A binder for this site on the stress-response A/B barrel domain-containing protein from Bacteroidales must cover small nonpolar patches set among glutamates and lysines, on a surface made of helices and a neighbouring strand. Burying the nonpolar groups is favourable, whereas taking water away from the charged ones is costly unless they find new partners. All structures and effects described here come from computation, and none has been measured in the laboratory.

Target sequence: MYRHIVLFKFRDDIDSLNREKAFLSFKEEIEALPAIIPTIKEIEVGKNKNESEVWDICLNSLFESLEDIKAYGLHPAHQEIAAKLKPLLTSRSCVDYKSWID

Starting nanobody (VHH): QVQLQESGGGLVQPGGSLRLSCAASGFSVSDYIMNWVRQAPGEGREWVSSILHLTGKKYYADSVKGRFTIARDNVKNTLYLLMDSLKSDDTAVYYCARRNSDSPTARYIYDSWGQGTQVTVSS

Backbone model:
Amino acid sequence: MYRHIVLFKFRDDIDSLNREKAFLSFKEEIEALPAIIPTIKEIEVGKNKNESEVWDICLNSLFESLEDIKAYGLHPAHQEIAAKLKPLLTSRSCVDYKSWID
Amino acid sequence: QVQLQESGGGLVQPGGSLRLSCAASGFSVSDYIMNWVRQAPGEGREWVSSILHLTGKKYYADSVKGRFTIARDNVKNTLYLLMDSLKSDDTAVYYCARRNSDSPTARYIYDSWGQGTQVTVSS
């Protein structure tokens, strides 16, 4: 199986209340996707608690293949959610790797 | 104790309409992502529709878009599925299901189900 890990950083001009609102909305909508996109085997959106790092949000997901990750990225339901978050971000980084177990 | 009870199914002609209801107890439907899932004879369960609690956003399977509407009534603590332009392929048992919200993992996507209500679309 393959993990799809994405890190997000908010723009500096986004205040704490709007960051929290955006985080909760993004988390709810992303974690609803497995019903809509059944190739998603695990998905979680978490808030970074490591104060020494710059990243604000982590998306951690599990798929059977890299092809399923690509289809997820292109899925309209995902694109609509991603489009709402994108204007609030200054940085995004992503890795896809083969899971050691499963 | 969490309970979900579906009703409103029945026999309808193609092109007909039905409203399904799901009465919830033991929790508030406004606090959870609520879903309709169906199972046709001899097939696996198929996701039909979801309504999100925080944003109120609604999602539909491609097979039902434009024909079905999910709604909820927070006062009556009830989930609805309004089905229009019904087809023979819509024949199934329809379940109300609550999204698991105690962990963000999708491994057990639903933590509560109703007993289902039969919808039969026959010519």
């Amino acid at each position: 199986m393959y993990r799809h890990i994405v890190l997000f950083k908010f723009r500096d001009d986004i205040d704490s209340l709007n960051r929290e609102k955006a985080f909760l909305s993004f988390k709810e909508e992303i974690e609803a996707l497995p019903a809509i996109i059944p190739t998603i085997k695990e998905i979680e959106v978490g808030k970074n608690k490591n104060e020494s790092e710059v990243w604000d949000i982590c998306l951690n997901s599990l798929f059977e293949s890299l092809e399923d990750i690509k289809a997820y990225g292109l899925h309209p339901a995902h694109q609509e959610i991603a489009a709402k978050l994108k204007p609030l971000l200054t940085s995004r980084s992503c890795v896809d790797y083969k899971s050691w177990i499963d | 104790q969490v309970q979900l009870q579906e009703s409103g199914g029945g026999l309808v002609q193609p092109g007909g309409s039905l409203r399904l209801s799901c009465a919830a107890s033991g929790f508030s439907v406004s606090d959870y992502i609520m879903n309709w899932v169906r199972q046709a004879p001899g097939e696996g369960r198929e996701w039909v529709s979801s309504i999100l609690h925080l944003t109120g956003k609604k999602y539909y399977a491609d097979s039902v878009k434009g024909r079905f509407t999910i709604a909820r009534d927070n006062v009556k603590n009830t989930l609805y599925l309004l089905m229009d332009s019904l087809k023979s392929d819509d024949t199934a048992v329809y379940y109300c299901a609550r999204r698991n919200s105690d962990s963000p993992t999708a491994r057990y996507i639903y933590d509560s189900w109703g007993q289902g209500t039969q919808v039969t679309v026959s010519s």

Residues are numbered sequentially along each chain, without an antibody numbering scheme. Every substitution is in the nanobody, and each mutant is built on and compared with the baseline, the best design up to that point.

H53K, in CDR2, is predicted to be neutral. The histidine packs against target E28 and hydrogen-bonds to it through both side chain and backbone. Lysine keeps only the backbone bond, while binder I33 and L52 lose their packing with target E28 and A32, respectively. The histidine side chain thus appears dispensable, but the baseline is unchanged.

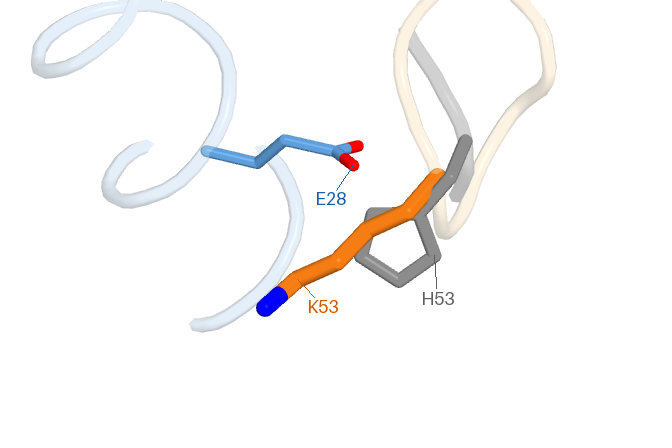
H53K is shown beside target E28, with the old side chain in gray, the new one in orange and the target in blue. Each close-up shows one of several predicted models, with close polar atoms joined by dashes; the description keeps to bonds found in a majority of the models.

L54D, at the next CDR2 position, gives a much poorer predicted binder. Leucine lies against target L24 and E28 and makes a backbone hydrogen bond to E28, whereas the mutant cannot be placed reliably on the target. Aspartate probably both removes nonpolar contact and repels the glutamate.

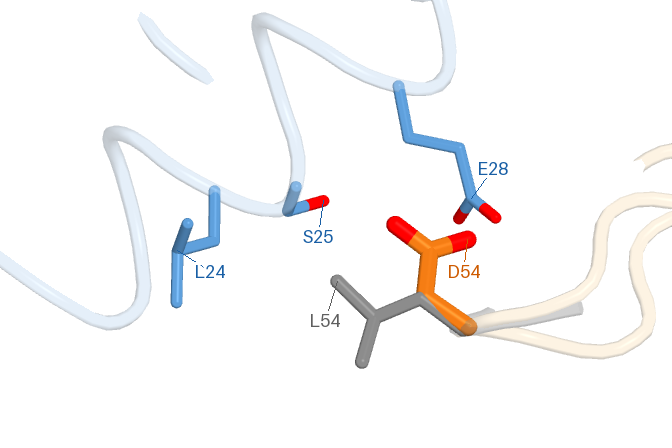
L54D is overlaid on the baseline pose, near target L24, S25 and E28.

The mutant L52H/H53Y/P104V/R107H is expected to be a far weaker binder. In the baseline, CDR2 residue L52 covers target E28, E29 and A32, and H53 engages target E28. In CDR3, P104 rests on target E44 and R107 has no stable contact. No dependable complex emerges for the mutant, and the loss cannot be assigned to any one substitution.

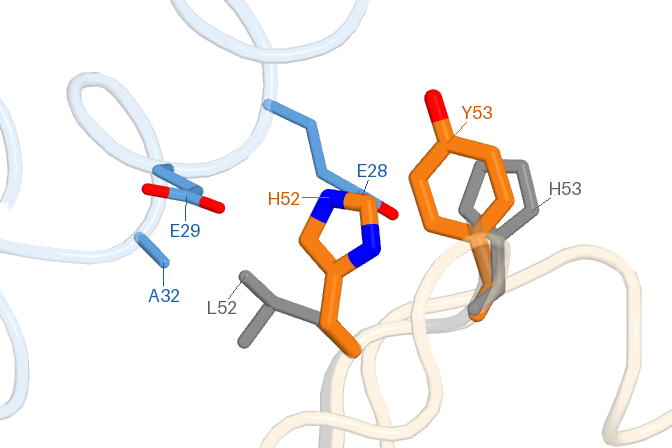
L52H and H53Y are overlaid on the baseline pose, with target E28, E29 and A32.

L52I alone is predicted to be strongly deleterious. The leucine's packing across target E28, E29 and A32 gives way to an uncertain binding mode. Because the two side chains are isomers of similar hydrophobicity, shape is the likely cause: isoleucine branches closer to the backbone and may fit poorly against the helix.

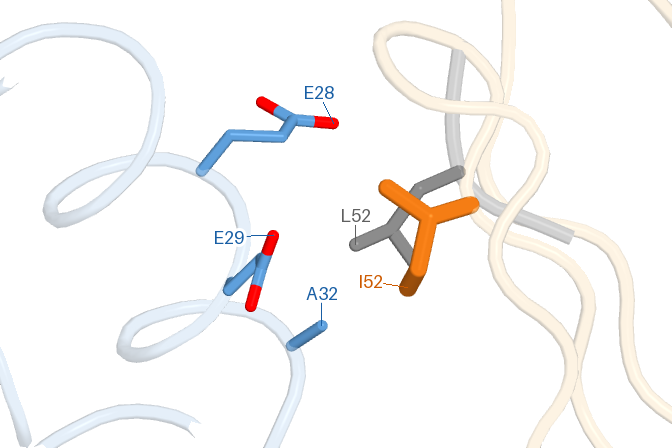
L52I is shown with target E28, E29 and A32.

With P104R in CDR3, the nanobody is a much poorer predicted binder. Proline sits against E44 on the target strand, and the arginine mutant has no well-defined position. Although a positive charge might seem suited to this glutamate, the bulky guanidinium group may be hard to accommodate in this version of the loop.

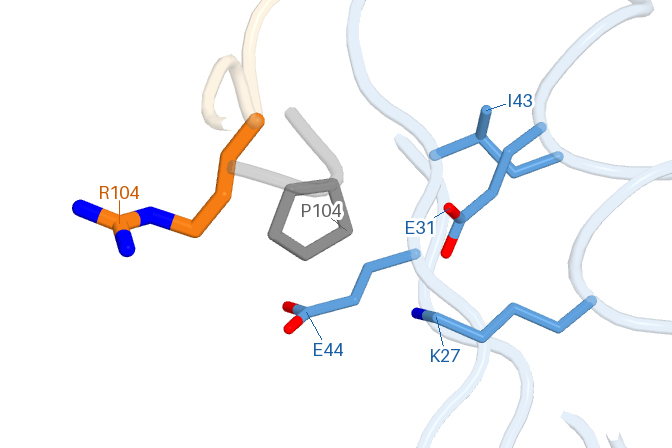
P104R is overlaid on the baseline pose, among target K27, E31, I43 and E44.

Y59F/R99N/P104L/T105I is expected to be a weaker binder. Beforehand, Y59 in CDR2 contacts target I36, while in CDR3, R99 hydrogen-bonds to the backbone of target E31, P104 meets target E44 and T105 grazes target E42. The modelled mutant complex is too uncertain to show which contacts survive. Asparagine may be too short to replace the arginine, but its effect is not isolated.

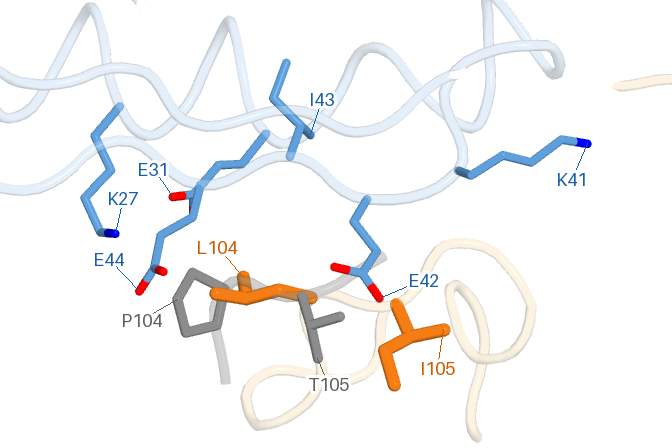
P104L and T105I are shown with target K27, E31 and K41 to E44.

I109L, in CDR3, is predicted to be beneficial and enters the baseline. Both isoleucine and leucine pack against target P34 and A35, so the contacts alone do not explain the gain. Leucine's branching may simply match this small nonpolar patch more closely.

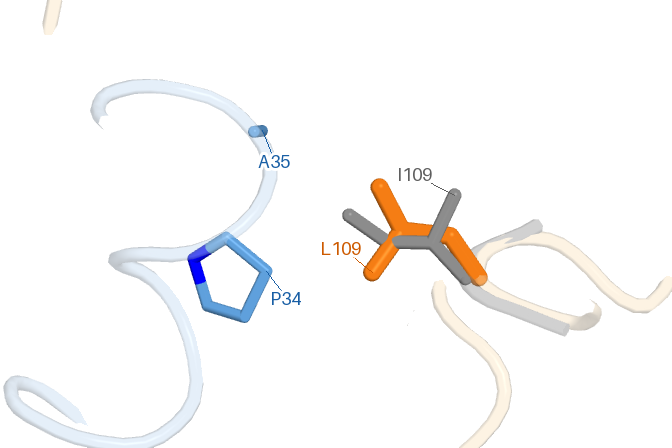
I109L is shown next to target P34 and A35.

H53G yields a better predicted binder and is also carried forward. Glycine gives up the histidine's packing and side-chain hydrogen bond with target E28 but retains the backbone bond. Together with the neutral H53K, this suggests that the main chain does the useful work here. Glycine's wider range of backbone angles may let CDR2 settle around the glutamate with less strain.

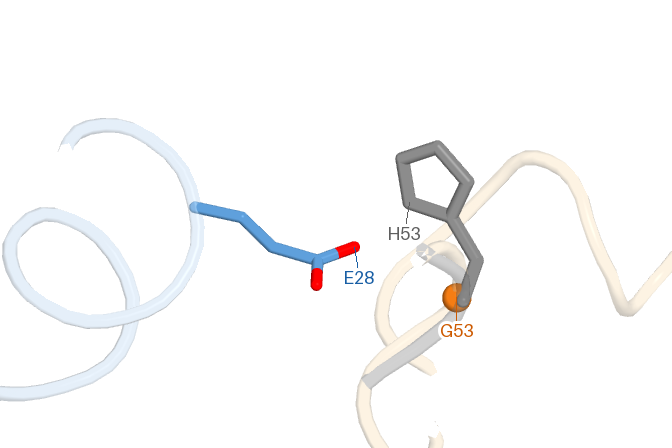
H53G is shown beside target E28.

The CDR3 charge reversal R99E is predicted to be highly deleterious. Arginine donates a hydrogen bond to the backbone of target E31, and the mutant has no trustworthy bound arrangement. A carboxylate cannot donate that bond, and it is probably also repelled by this acidic helix.

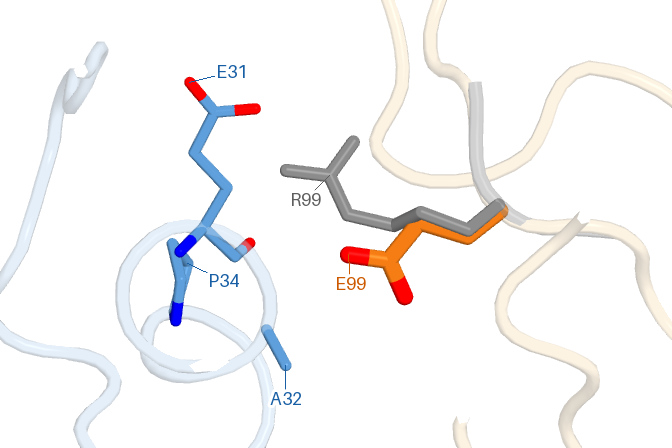
R99E is overlaid on the baseline pose, near target E31, A32 and P34.

The L54K mutant is expected to be a weaker binder. Lysine preserves the leucine's contact with target L24 and its backbone bond to target E28, and even adds packing against E28, so no lost contact accounts for the result. Since aspartate also fares badly, a nonpolar side chain seems to suit the surface around target L24 better than either charge.

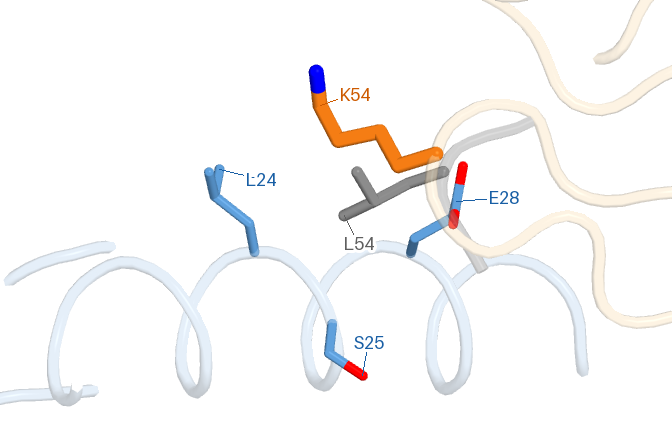
L54K is shown with target L24, S25 and E28.

T105S, in CDR3, makes a better predicted binder and joins I109L and H53G in the baseline. Threonine and serine both only brush target K41 and E42. Removing the methyl group may ease the loop's conformation beside the strand, although the contacts at this position offer no explanation.

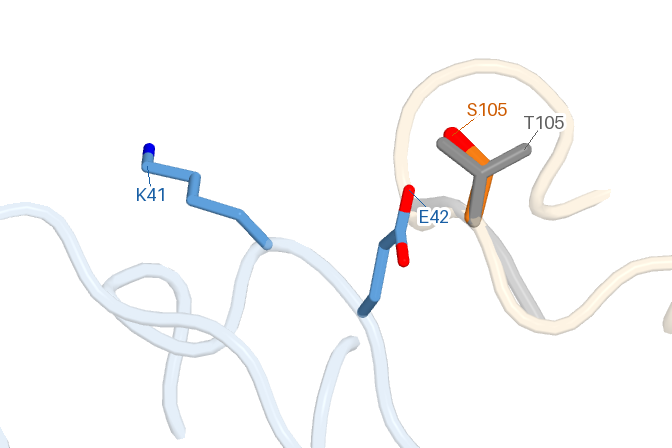
T105S is shown near target K41 and E42.

P104K is predicted to be neutral and is not retained. In this baseline, proline contacts target E44 and also forms a main-chain hydrogen bond with target I43. Lysine keeps both and adds packing and a salt bridge with target E42, but it approaches the positive charge of target R3, which may cancel the gain. Position 104 can therefore accept a cation, and the contrast with P104R could reflect either side-chain shape or the altered baseline.

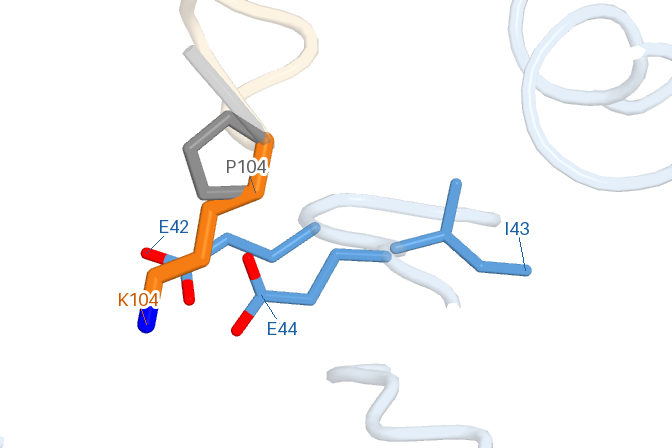
P104K is shown along target E42, I43 and E44.

The CDR2 mutant Y59W is expected to be about as strong a binder as the baseline, so tyrosine stays. Tyrosine contacts target I36, whereas tryptophan also reaches target E29, A32 and I81, and binder K57 no longer lies near the like-charged target K84. The broader contact may be offset by the cost of fitting a larger ring and shielding a glutamate from water.

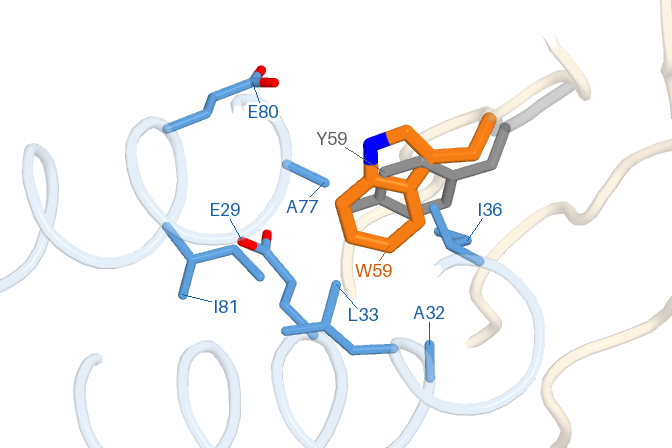
Y59W is shown among target residues including E29, A32, I36 and I81.

Y110T, in CDR3, is predicted to be strongly deleterious. Tyrosine makes only glancing contact with target A35, threonine makes no lasting contact, and binder K57 gains a salt bridge to target E29. These changes do not account for so large a loss. One possibility is that the aromatic ring supports the shape of CDR3 from within the nanobody.

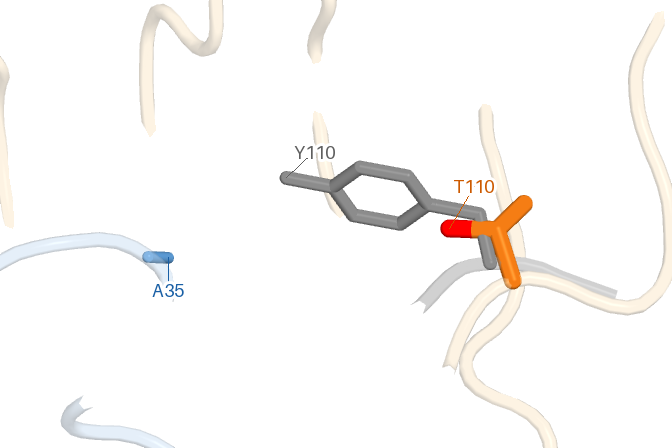
Y110T is shown with target A35.

K57L/R99L/P104L/S105K is a far poorer predicted binder. In CDR2, leucine 57 lies against target E29 and avoids the like charge of target K84, but forfeits the salt bridge to target E80. Leucine 99 loses the bond to the target E31 backbone and merely skims the helix. Leucine 104 still meets target E44 but lacks the main-chain bond to target I43, and lysine 105 has no persistent partner. The combined loss of polar links is a plausible cause, though their individual shares are unknown.

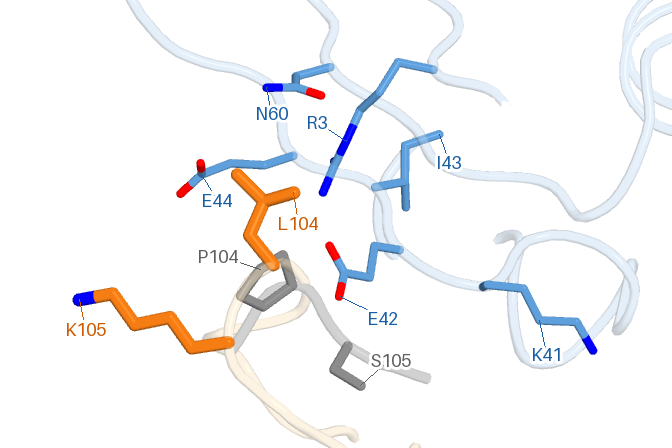
P104L and S105K are shown with target R3, K41 to E44 and N60.

L54Y/K58I/S101R/R107E is expected to be a stronger binder and becomes the baseline. Tyrosine 54 keeps the leucine's contact with target L24 and backbone bond to target E28, and extends to target S25. Binder K57 also gains packing against target E29. Positions 58 in CDR2 and 101 and 107 in CDR3 have no stable target contact before or after. The tyrosine offers the most direct explanation, but the others could act through loop shape or charge, so none can be credited alone.

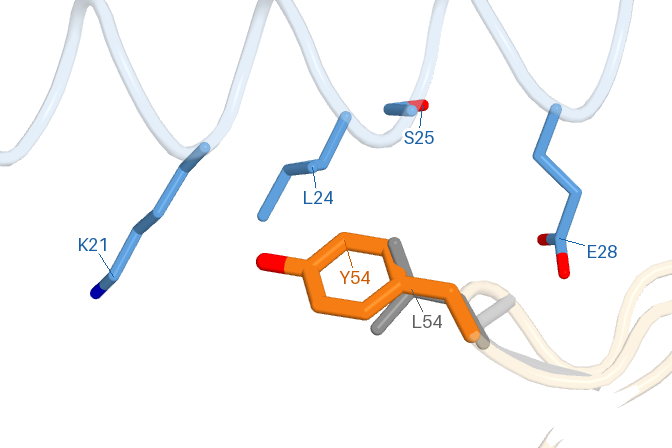
L54Y is shown with target K21, L24, S25 and E28.

The best design overall is H53G/L54Y/K58I/S101R/T105S/R107E/I109L, a much better predicted binder than the starting nanobody, with a confidently modelled interface.

Final sequence: QVQLQESGGGLVQPGGSLRLSCAASGFSVSDYIMNWVRQAPGEGREWVSSILGYTGKIYYADSVKGRFTIARDNVKNTLYLLMDSLKSDDTAVYYCARRNRDSPSAEYLYDSWGQGTQVTVSS

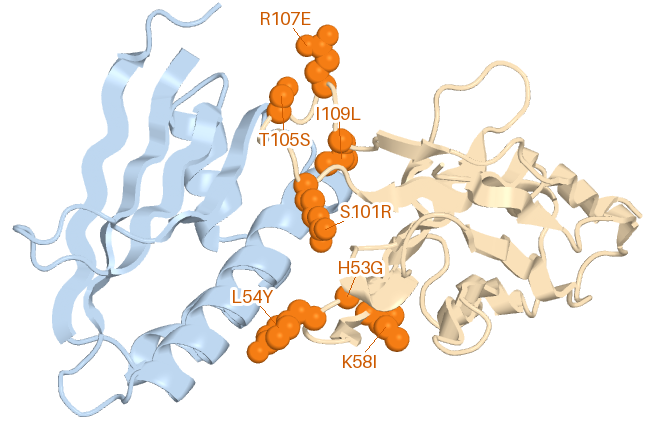
The whole final complex is shown with the target in pale blue, the binder in pale orange and the side chains that differ from the start as orange spheres.

For this target, the predictions favour a binder that holds target E28 with the backbone of CDR2 positions 53 to 55 and surrounds it with well-fitted packing. That means leucine at 52, glycine at 53 and an uncharged, largely nonpolar side chain, leucine or tyrosine, at 54. Binder I33, W47, Y59 and L109 cover the nonpolar patch formed by target A32, P34, A35 and I36, with leucine preferred to isoleucine at 109 and no advantage from tryptophan at 59.

The favoured polar links run from binder R99 to the target E31 backbone and from binder K57 to target E29 and E80, although K57 is never varied alone. Along the strand, binder P104 and A106 form main-chain bonds with target I43 and K41, and serine is preferred to threonine between them. The predictions argue against a charge at 54, isoleucine at 52, an acid at 99, threonine in place of Y110 and, at least in the starting loop, arginine at 104. Overall, they appear to reward side-chain fit and preserved backbone hydrogen bonds more than additional contacts.